# Fitting a minibinder to a bacterial CBS domain-containing protein

The starting design is a 66-residue minibinder that lays its first helix across its target, a bacterial CBS domain-containing protein.

Target sequence: MNGHNRKISTIVKDQYLVKLRPTDTVQAACLRMCEQGVGAVLVTDSLRHLKGIFTGRDAVRLISTGNNPAETLLEDAMTRNPDTVAPDQQAVEALHMMCDGGYRHLPVIEDGKVVGVLSRRDFKGLELDKFEDRQSLWERIC

Starting binder sequence: MSEFQKTILAIVKILHLEKMKVKIKVFTDGKISELDSDFDSKKEEDLDKEAQKWFDFFKKVIPYLG

This is the structural model for those sequences.
């Protein structure tokens, strides 16, 4: 499947989302991301309304500045009001947003509720399902 | 391995840094910071030490890049 022609709904249809509460810790988010093999968690309320997003890059910045992930709540470390996309949009549009904005994850919202998350990794070449390792170190941690 | 070390290793894995062979020298804030990391060459019991090298590097470099 070519990433240039896909709708976002195709990418996120059967996706397992890592959703956490604003009162969960950064440590919990990091362990959940690692366990599920994802680079972001969505911070939501009980009605699945998006409050923010927290990423591995956010985690690096937090620990690098001396903050304790076990004592930091997601509501205090997450990105509030992130840009979002809809399932009906084309995947290439989301890629353009990521490139222009310098971010690697975009929440997918439908009818005010979180239904998915896109990762920059969802846009790799499709002939082989190999890990993309030509990404610069700085793009991963900054 | 402490809970903090487990968190650091988790962050390394989230960002797929354990899949990179890295040998780099960076000059920041008048200091030279070095990282020589290759998880593939390490035994399971030494992964916490390898992750610690990444944490030490993060502390030295990341605050000065923003």
């Amino acid at each position: 499947m070519n990433g240039h022609n896909r709708k976002i709904s195709t990418i996120v249809k059967d996706q397992y989302l890592v959703k956490l509460r604003p009162t969960d810790t950064v440590q919990a988010a990091c362990l959940r991301m690692c366990e599920q093999g994802v680079g972001a968690v969505l911070v939501t309320d009980s009605l699945r309304h998006l409050k923010g997003i927290f990423t591995g890059r956010d985690a690096v910045r937090l620990i690098s500045t001396g903050n304790n992930p076990a004592e930091t709540l997601l509501e205090d470390a997450m990105t509030r009001n992130p840009d979002t996309v809809a399932p009906d949009q084309q995947a290439v549009e989301a890629l353009h947003m990521m490139c222009d904005g310098g971010y690697r994850h975009l929440p997918v919202i439908e009818d005010g509720k979180v239904v998915g998350v896109l990762s920059r990794r969802d846009f790799k070449g499709l002939e082989l399902d190999k890990f993309e390792d030509r990404q610069s170190l700085w793009e991963r941690i900054c | 391995m402490s809970e903090f070390q487990k968190t650091i290793l988790a962050i390394v894995k989230i960002l797929h840094l354990e899949k990179m062979k890295v040998k780099i020298k960076v000059f920041t804030d008048g200091k030279i910071s070095e990282l020589d990391s290759d998880f593939d060459s390490k035994k399971e019991e030494d992964l916490d030490k390898e992750a610690q090298k990444w944490f030490d590097f993060f502390k030295k470099v990341i605050p000065y890049l923003g």

Along that helix, binder T7 hydrogen-bonds to target Q27, while binder I11 and I14 cover a largely nonpolar patch formed by target C30, M33, C34, A59 and I63. From the second helix, binder F58 leans on target V60 and I63. Several binder residues also reach the target's C-terminal stretch, L137 to C142.

All structures and binding changes here are computed, and none has been confirmed by measurement. Each round edits the running best, which is initially the starting design.

## Round 1: I14F and L17D

Problem: In the first helix, binder I14 rests on target C30, M33 and C34, and binder L17 on target R140 and I141. If I14F and L17D are made together, does predicted binding suffer?

Solution: Yes, it is predicted to suffer, and neither edit is kept. The binder shifts, with F14 meeting target G39 and G56, and D17 forming a salt bridge with target R121. The ring may fit the original patch poorly, but the two edits cannot be judged separately.

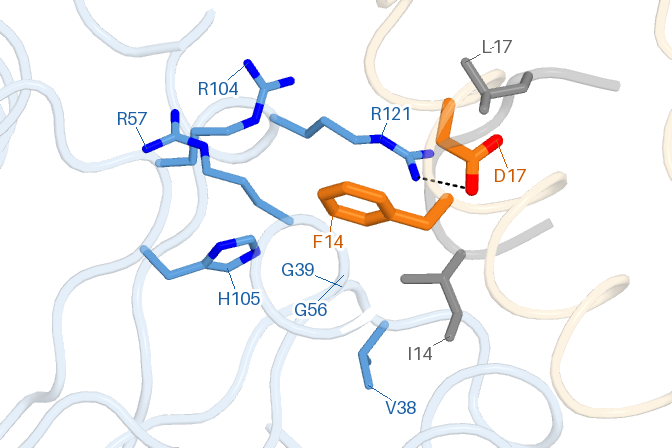
I14F and L17D near target G39, G56 and R121, with old side chains in gray, new ones in orange and target residues in blue. Throughout, dashed lines are the polar contacts of just the one model drawn; some don't hold up in repeat predictions, and the text doesn't count them.

## Round 2: E3Q and K19V

Problem: Binder E3, early in the first helix, grazes target Q27, while binder loop residue K19 has no lasting contact. Would E3Q with K19V hurt how the binder sticks?

Solution: No, the pair is predicted to help, and it enters the running best. Q3 only brushes target Q27 and A70, and V19 finds no steady partner. Elsewhere, binder E18 gains contact with target R121, and binder W54 with target I63. The edited residues' own contacts do not explain the gain.

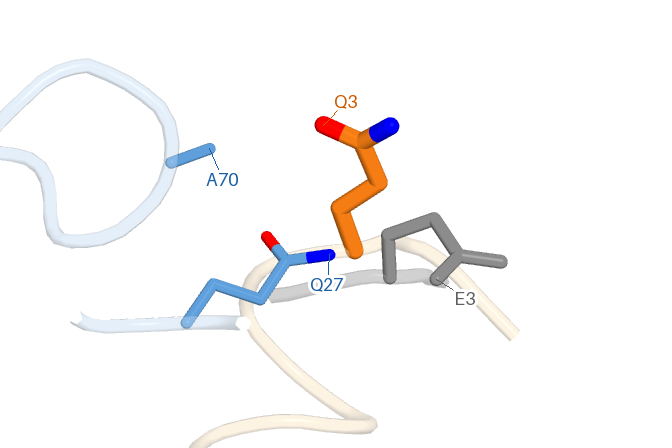
E3Q beside target Q27 and A70.

## Round 3: I11F

Problem: Binder I11, midway along the first helix, nestles against target C30, A59 and I63. How would you characterise the impact of I11F on the bound state?

Solution: The modelled bound state is greatly destabilised, so I11 stays. The variant cannot be placed reliably on the target. The space between these target helices probably suits a branched aliphatic side chain but is too tight for a rigid ring.

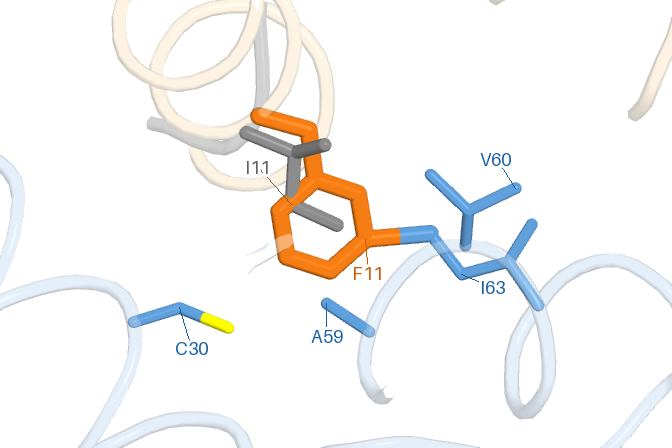
I11F with target C30, A59, V60 and I63.

## Round 4: L17Q

Problem: In the running best, binder L17 lies against target G37, V38 and R121. Does L17Q tighten or loosen the modelled complex?

Solution: Neither; predicted binding is about the same, and L17 stays. Q17 still touches target G37 and V38, hydrogen-bonds to the G37 backbone, and uses its own backbone to bond with target R121. These polar contacts may simply repay the cost of taking an amide out of water.

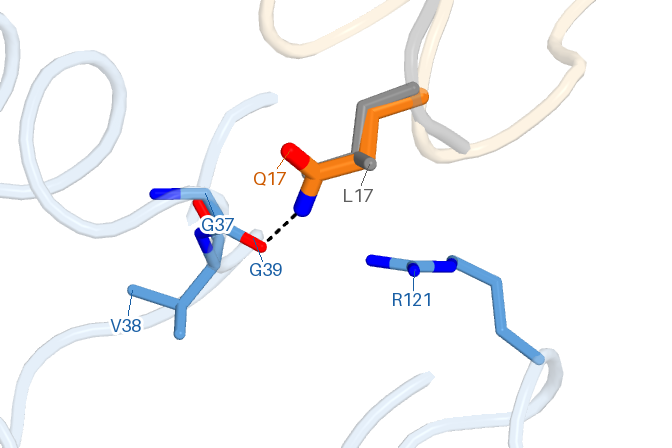
L17Q beside target G37, V38 and R121.

## Round 5: I24R and F58Y

Problem: Binder I24, in the first strand, touches target V60, and binder F58 sits against target I63 and S64. If I24R and F58Y are made, does binding suffer?

Solution: Yes, predicted binding suffers badly, and both edits are dropped. No dependable bound arrangement emerges. Placing a charge against valine or a hydroxyl in a closely packed spot could each be costly, and either edit might be responsible.

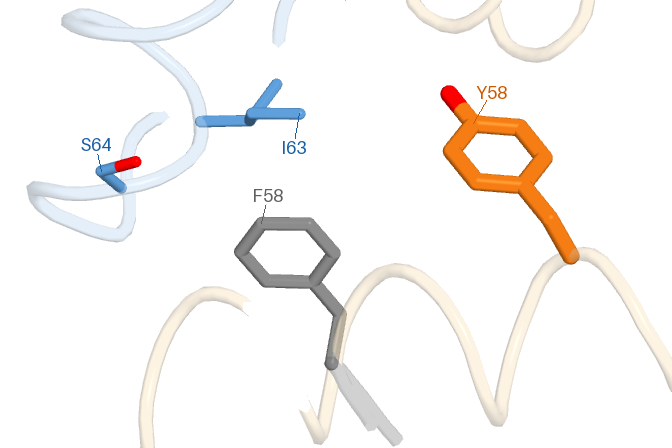
F58Y near target I63 and S64, with the variant laid onto the earlier design's pose.

## Round 6: I8F

Problem: Binder I8, in the first helix, makes only glancing contact with target I63. Would I8F hurt the binder's hold?

Solution: Yes, it is predicted to hurt a great deal, so I8 stays. F8 does settle against target I63, while binder M20 loses target R104. These changes hardly explain so large a drop, though the bulky ring may disturb the binder's own packing.

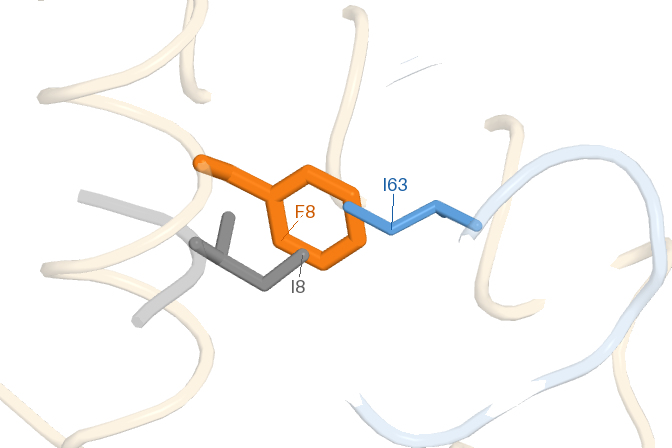
I8F beside target I63.

## Round 7: I62F

Problem: Binder I62, in the loop after the second helix, touches target G66. What does I62F do to the bound state?

Solution: The computed bound state is stabilised, and I62F is carried forward. F62 spreads over target S64, T65 and G66. New hydrogen bonds join binder Q3 to target Q27, binder E18 to target H105, and binder Y64 to the backbone of target G66. A broad ring plausibly covers the end of this target helix better than isoleucine does.

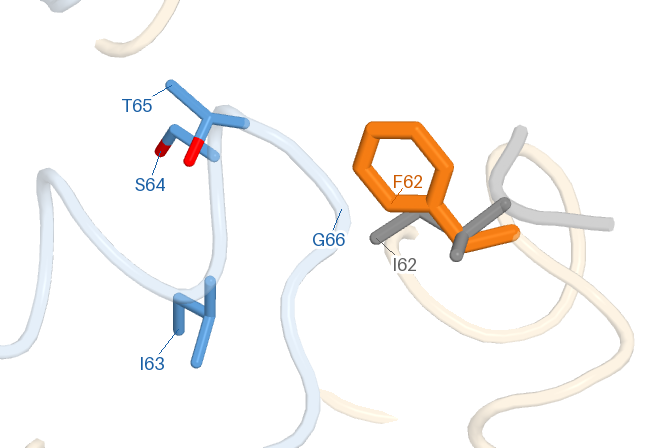
I62F beside target I63, S64, T65 and G66.

## Round 8: Q3E

Problem: Binder Q3 now hydrogen-bonds to target Q27 through both backbone and side chain. In the model, does Q3E tighten or loosen the complex?

Solution: Neither; the modelled complex is essentially unchanged, and Q3 stays. E3 makes the same bonds, so charge seems unimportant here. This hints that K19V matters in round 2, although the surrounding design now differs.

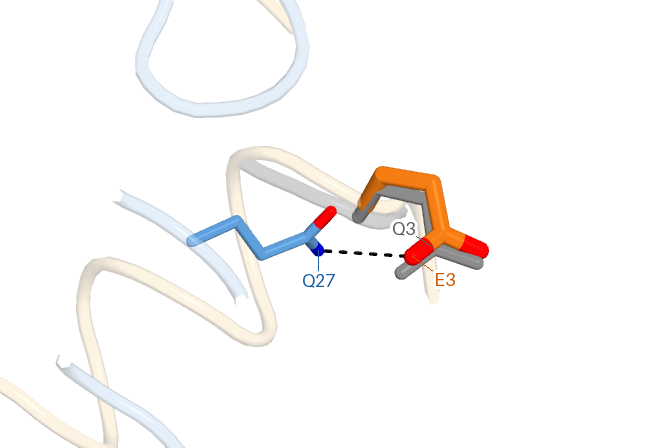
Q3E beside target Q27.

## Round 9: K25D

Problem: Binder K25, in the first strand, skims target E139, R140 and I141. Would binding suffer with K25D?

Solution: No, it is expected to hold steady, and K25 stays. D25 forms a salt bridge with target R140 and a backbone hydrogen bond with target I141, while binder L15 loses target V60. Pairing charges near a chain end, probably exposed to water, may bring little net benefit.

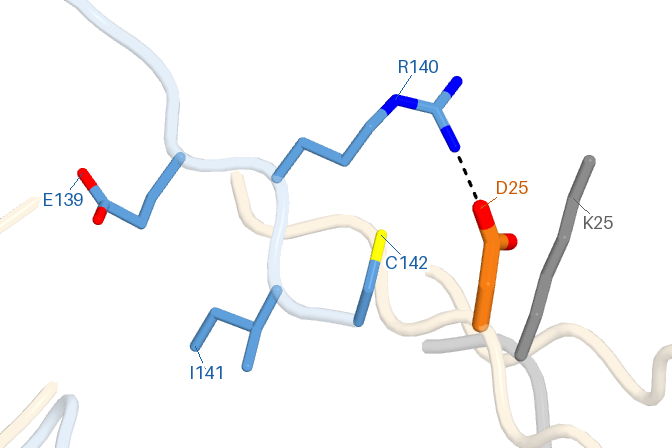
K25D near target E139, R140, I141 and C142.

## Round 10: K42M

Problem: Binder K42 sits in a loop with no persistent target contact. Would K42M hurt how the binder sticks?

Solution: No, it is predicted to help, and it joins the running best. M42 has no stable partner on the target either, so contacts do not explain the result. An effect on the binder's fold or overall charge is possible.

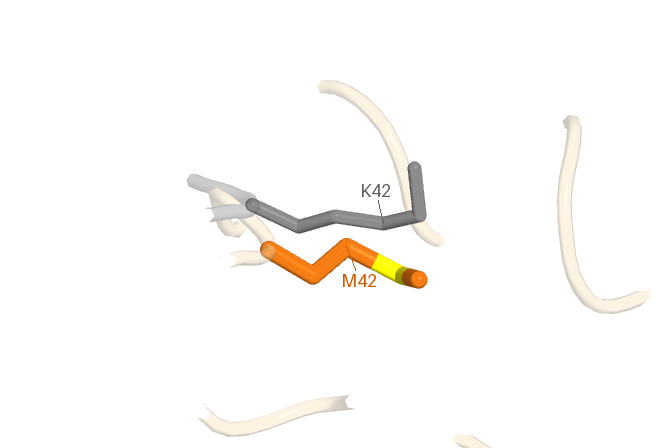
K42M, with no target residue close enough to be drawn.

## Round 11: F62D

Problem: Binder F62 covers target S64, T65 and G66. How would you describe the effect of F62D on the bound state?

Solution: The bound state is predicted to be destabilised, so F62 stays. D62 scarcely reaches target G66, and binder Y64 loses both its packing and its hydrogen bond there. With phenylalanine ahead of both isoleucine and aspartate, this site appears to reward broad nonpolar coverage.

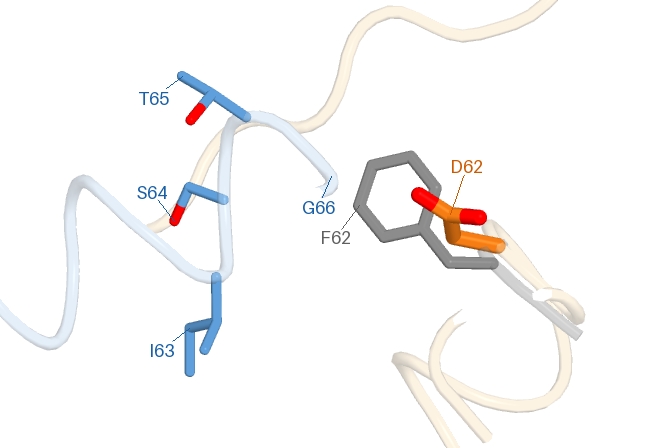
F62D beside target S64, T65 and G66.

## Round 12: A10L

Problem: Binder A10, in the first helix, faces target C30, L31 and C34. Does A10L tighten or loosen the computed complex?

Solution: Neither; predicted binding is much the same, and A10 stays. L10 touches the same residues, but binder T7 and I11 lose target C30. The larger side chain may gain surface at its neighbours' expense.

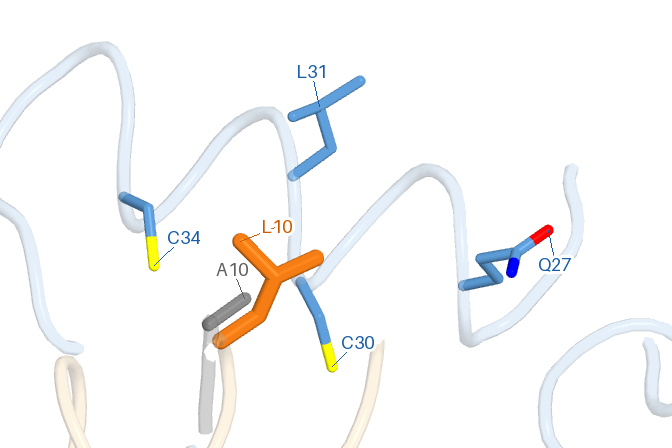
A10L beside target Q27, C30, L31 and C34.

## Round 13: L17I

Problem: Binder L17 contacts target loop residues G37 and V38, along with target R121. If L17I is made, does binding suffer?

Solution: No, computed binding holds about level, and L17 stays. I17 keeps target G37 and R121 but lets go of V38, suggesting that this contact contributes little.

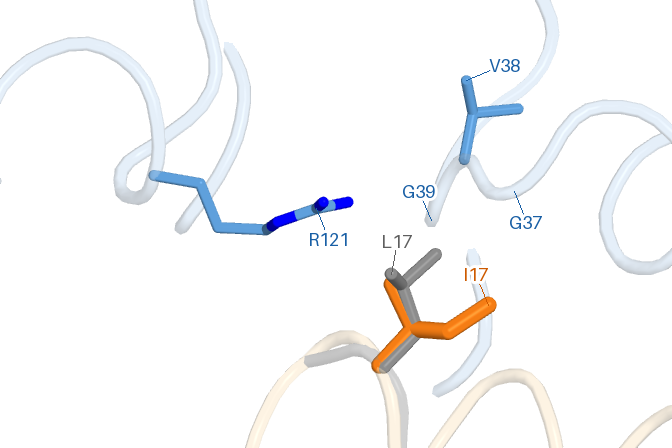
L17I near target G37, V38 and R121.

## Round 14: L17A

Problem: Binder L17 still meets target G37, V38 and R121. Would trimming it with L17A hurt the binder's hold?

Solution: No real effect is predicted, and the running best stands. A17 gives up the packing and has only a backbone hydrogen bond to target R121. Since glutamine, isoleucine and alanine all serve, this side chain probably carries little of the interface.

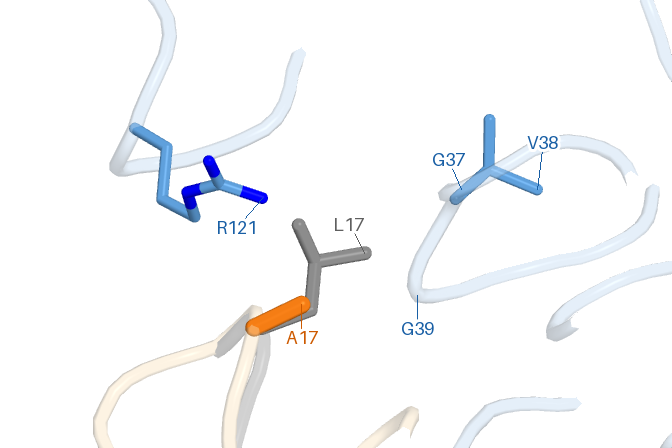
L17A near target G37, V38 and R121.

## Round 15: A10I

Problem: Binder A10 sets its methyl group against target C30, L31 and C34. What impact does A10I have on the bound state?

Solution: The modelled bound state is about as stable as before, so A10 stays. I10 keeps the same partners, while binder T7 loses target C30. As with leucine, extra bulk seems to fit without adding anything.

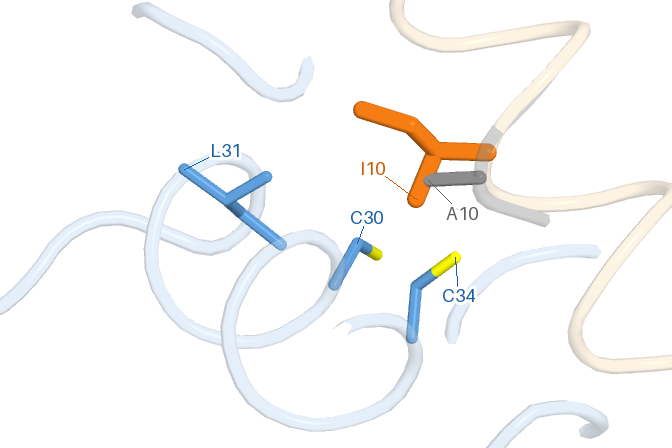
A10I beside target C30, L31 and C34.

## Round 16: T7I and W54L

Problem: Binder T7 hydrogen-bonds to target Q27 and touches target C30 and P69. Binder W54, in the second helix, lies on target V60 and I63. Do T7I and W54L together tighten or loosen the modelled complex?

Solution: They are predicted to loosen it, and neither is kept. I7 touches target Q27 and P69 without the hydrogen bond, and L54 makes no sustained contact. Losing the hydroxyl, the large ring or both could account for the decline.

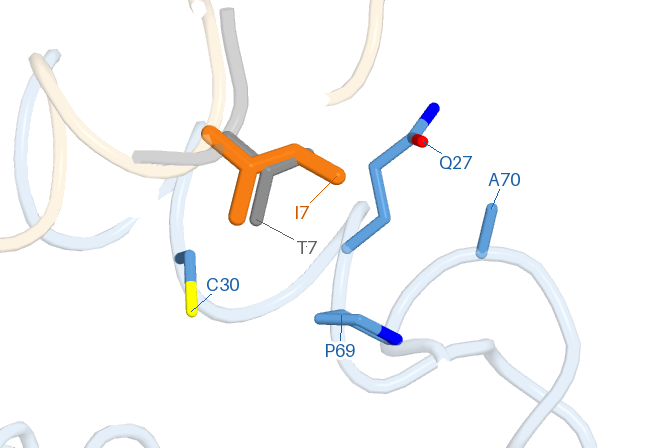
T7I beside target Q27, C30, P69 and A70.

## What this target wants from a binder

The best design overall carries E3Q, K19V, K42M and I62F. It is predicted to bind far better than the starting design, and its interface is modelled with confidence.

Final binder sequence: MSQFQKTILAIVKILHLEVMKVKIKVFTDGKISELDSDFDSMKEEDLDKEAQKWFDFFKKVFPYLG

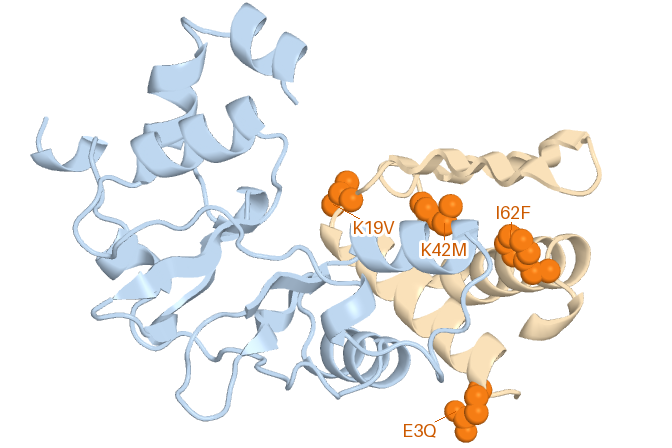
The whole final complex, with the target in pale blue, the binder in pale orange and side chains that differ from the start as orange spheres.

The predictions favor a helix that presents aliphatic side chains, binder I11 and I14, to the patch around target C30, C34 and I63. Polar contacts flank them: binder T7 bonds to target Q27, and binder E18 forms a salt bridge with target R104. The favored design also lays the aromatic rings of binder W54, F58 and F62 along target V60 to G66, with the clearest evidence at position 62.

Binder position 3 accepts glutamine or glutamate, position 10 takes small or larger aliphatic side chains, and positions 17 and 25 also tolerate change. Methionine is favored over lysine at binder position 42, for reasons the interface does not reveal.

The predictions argue against phenylalanine at binder positions 8 and 11, and aspartate at 62. They also disfavor I14F with L17D, I24R with F58Y, and T7I with W54L, though only as pairs. An added ring is favored in the binder loop beside target S64 to G66, whereas every variant that adds one to the first helix is predicted to bind worse.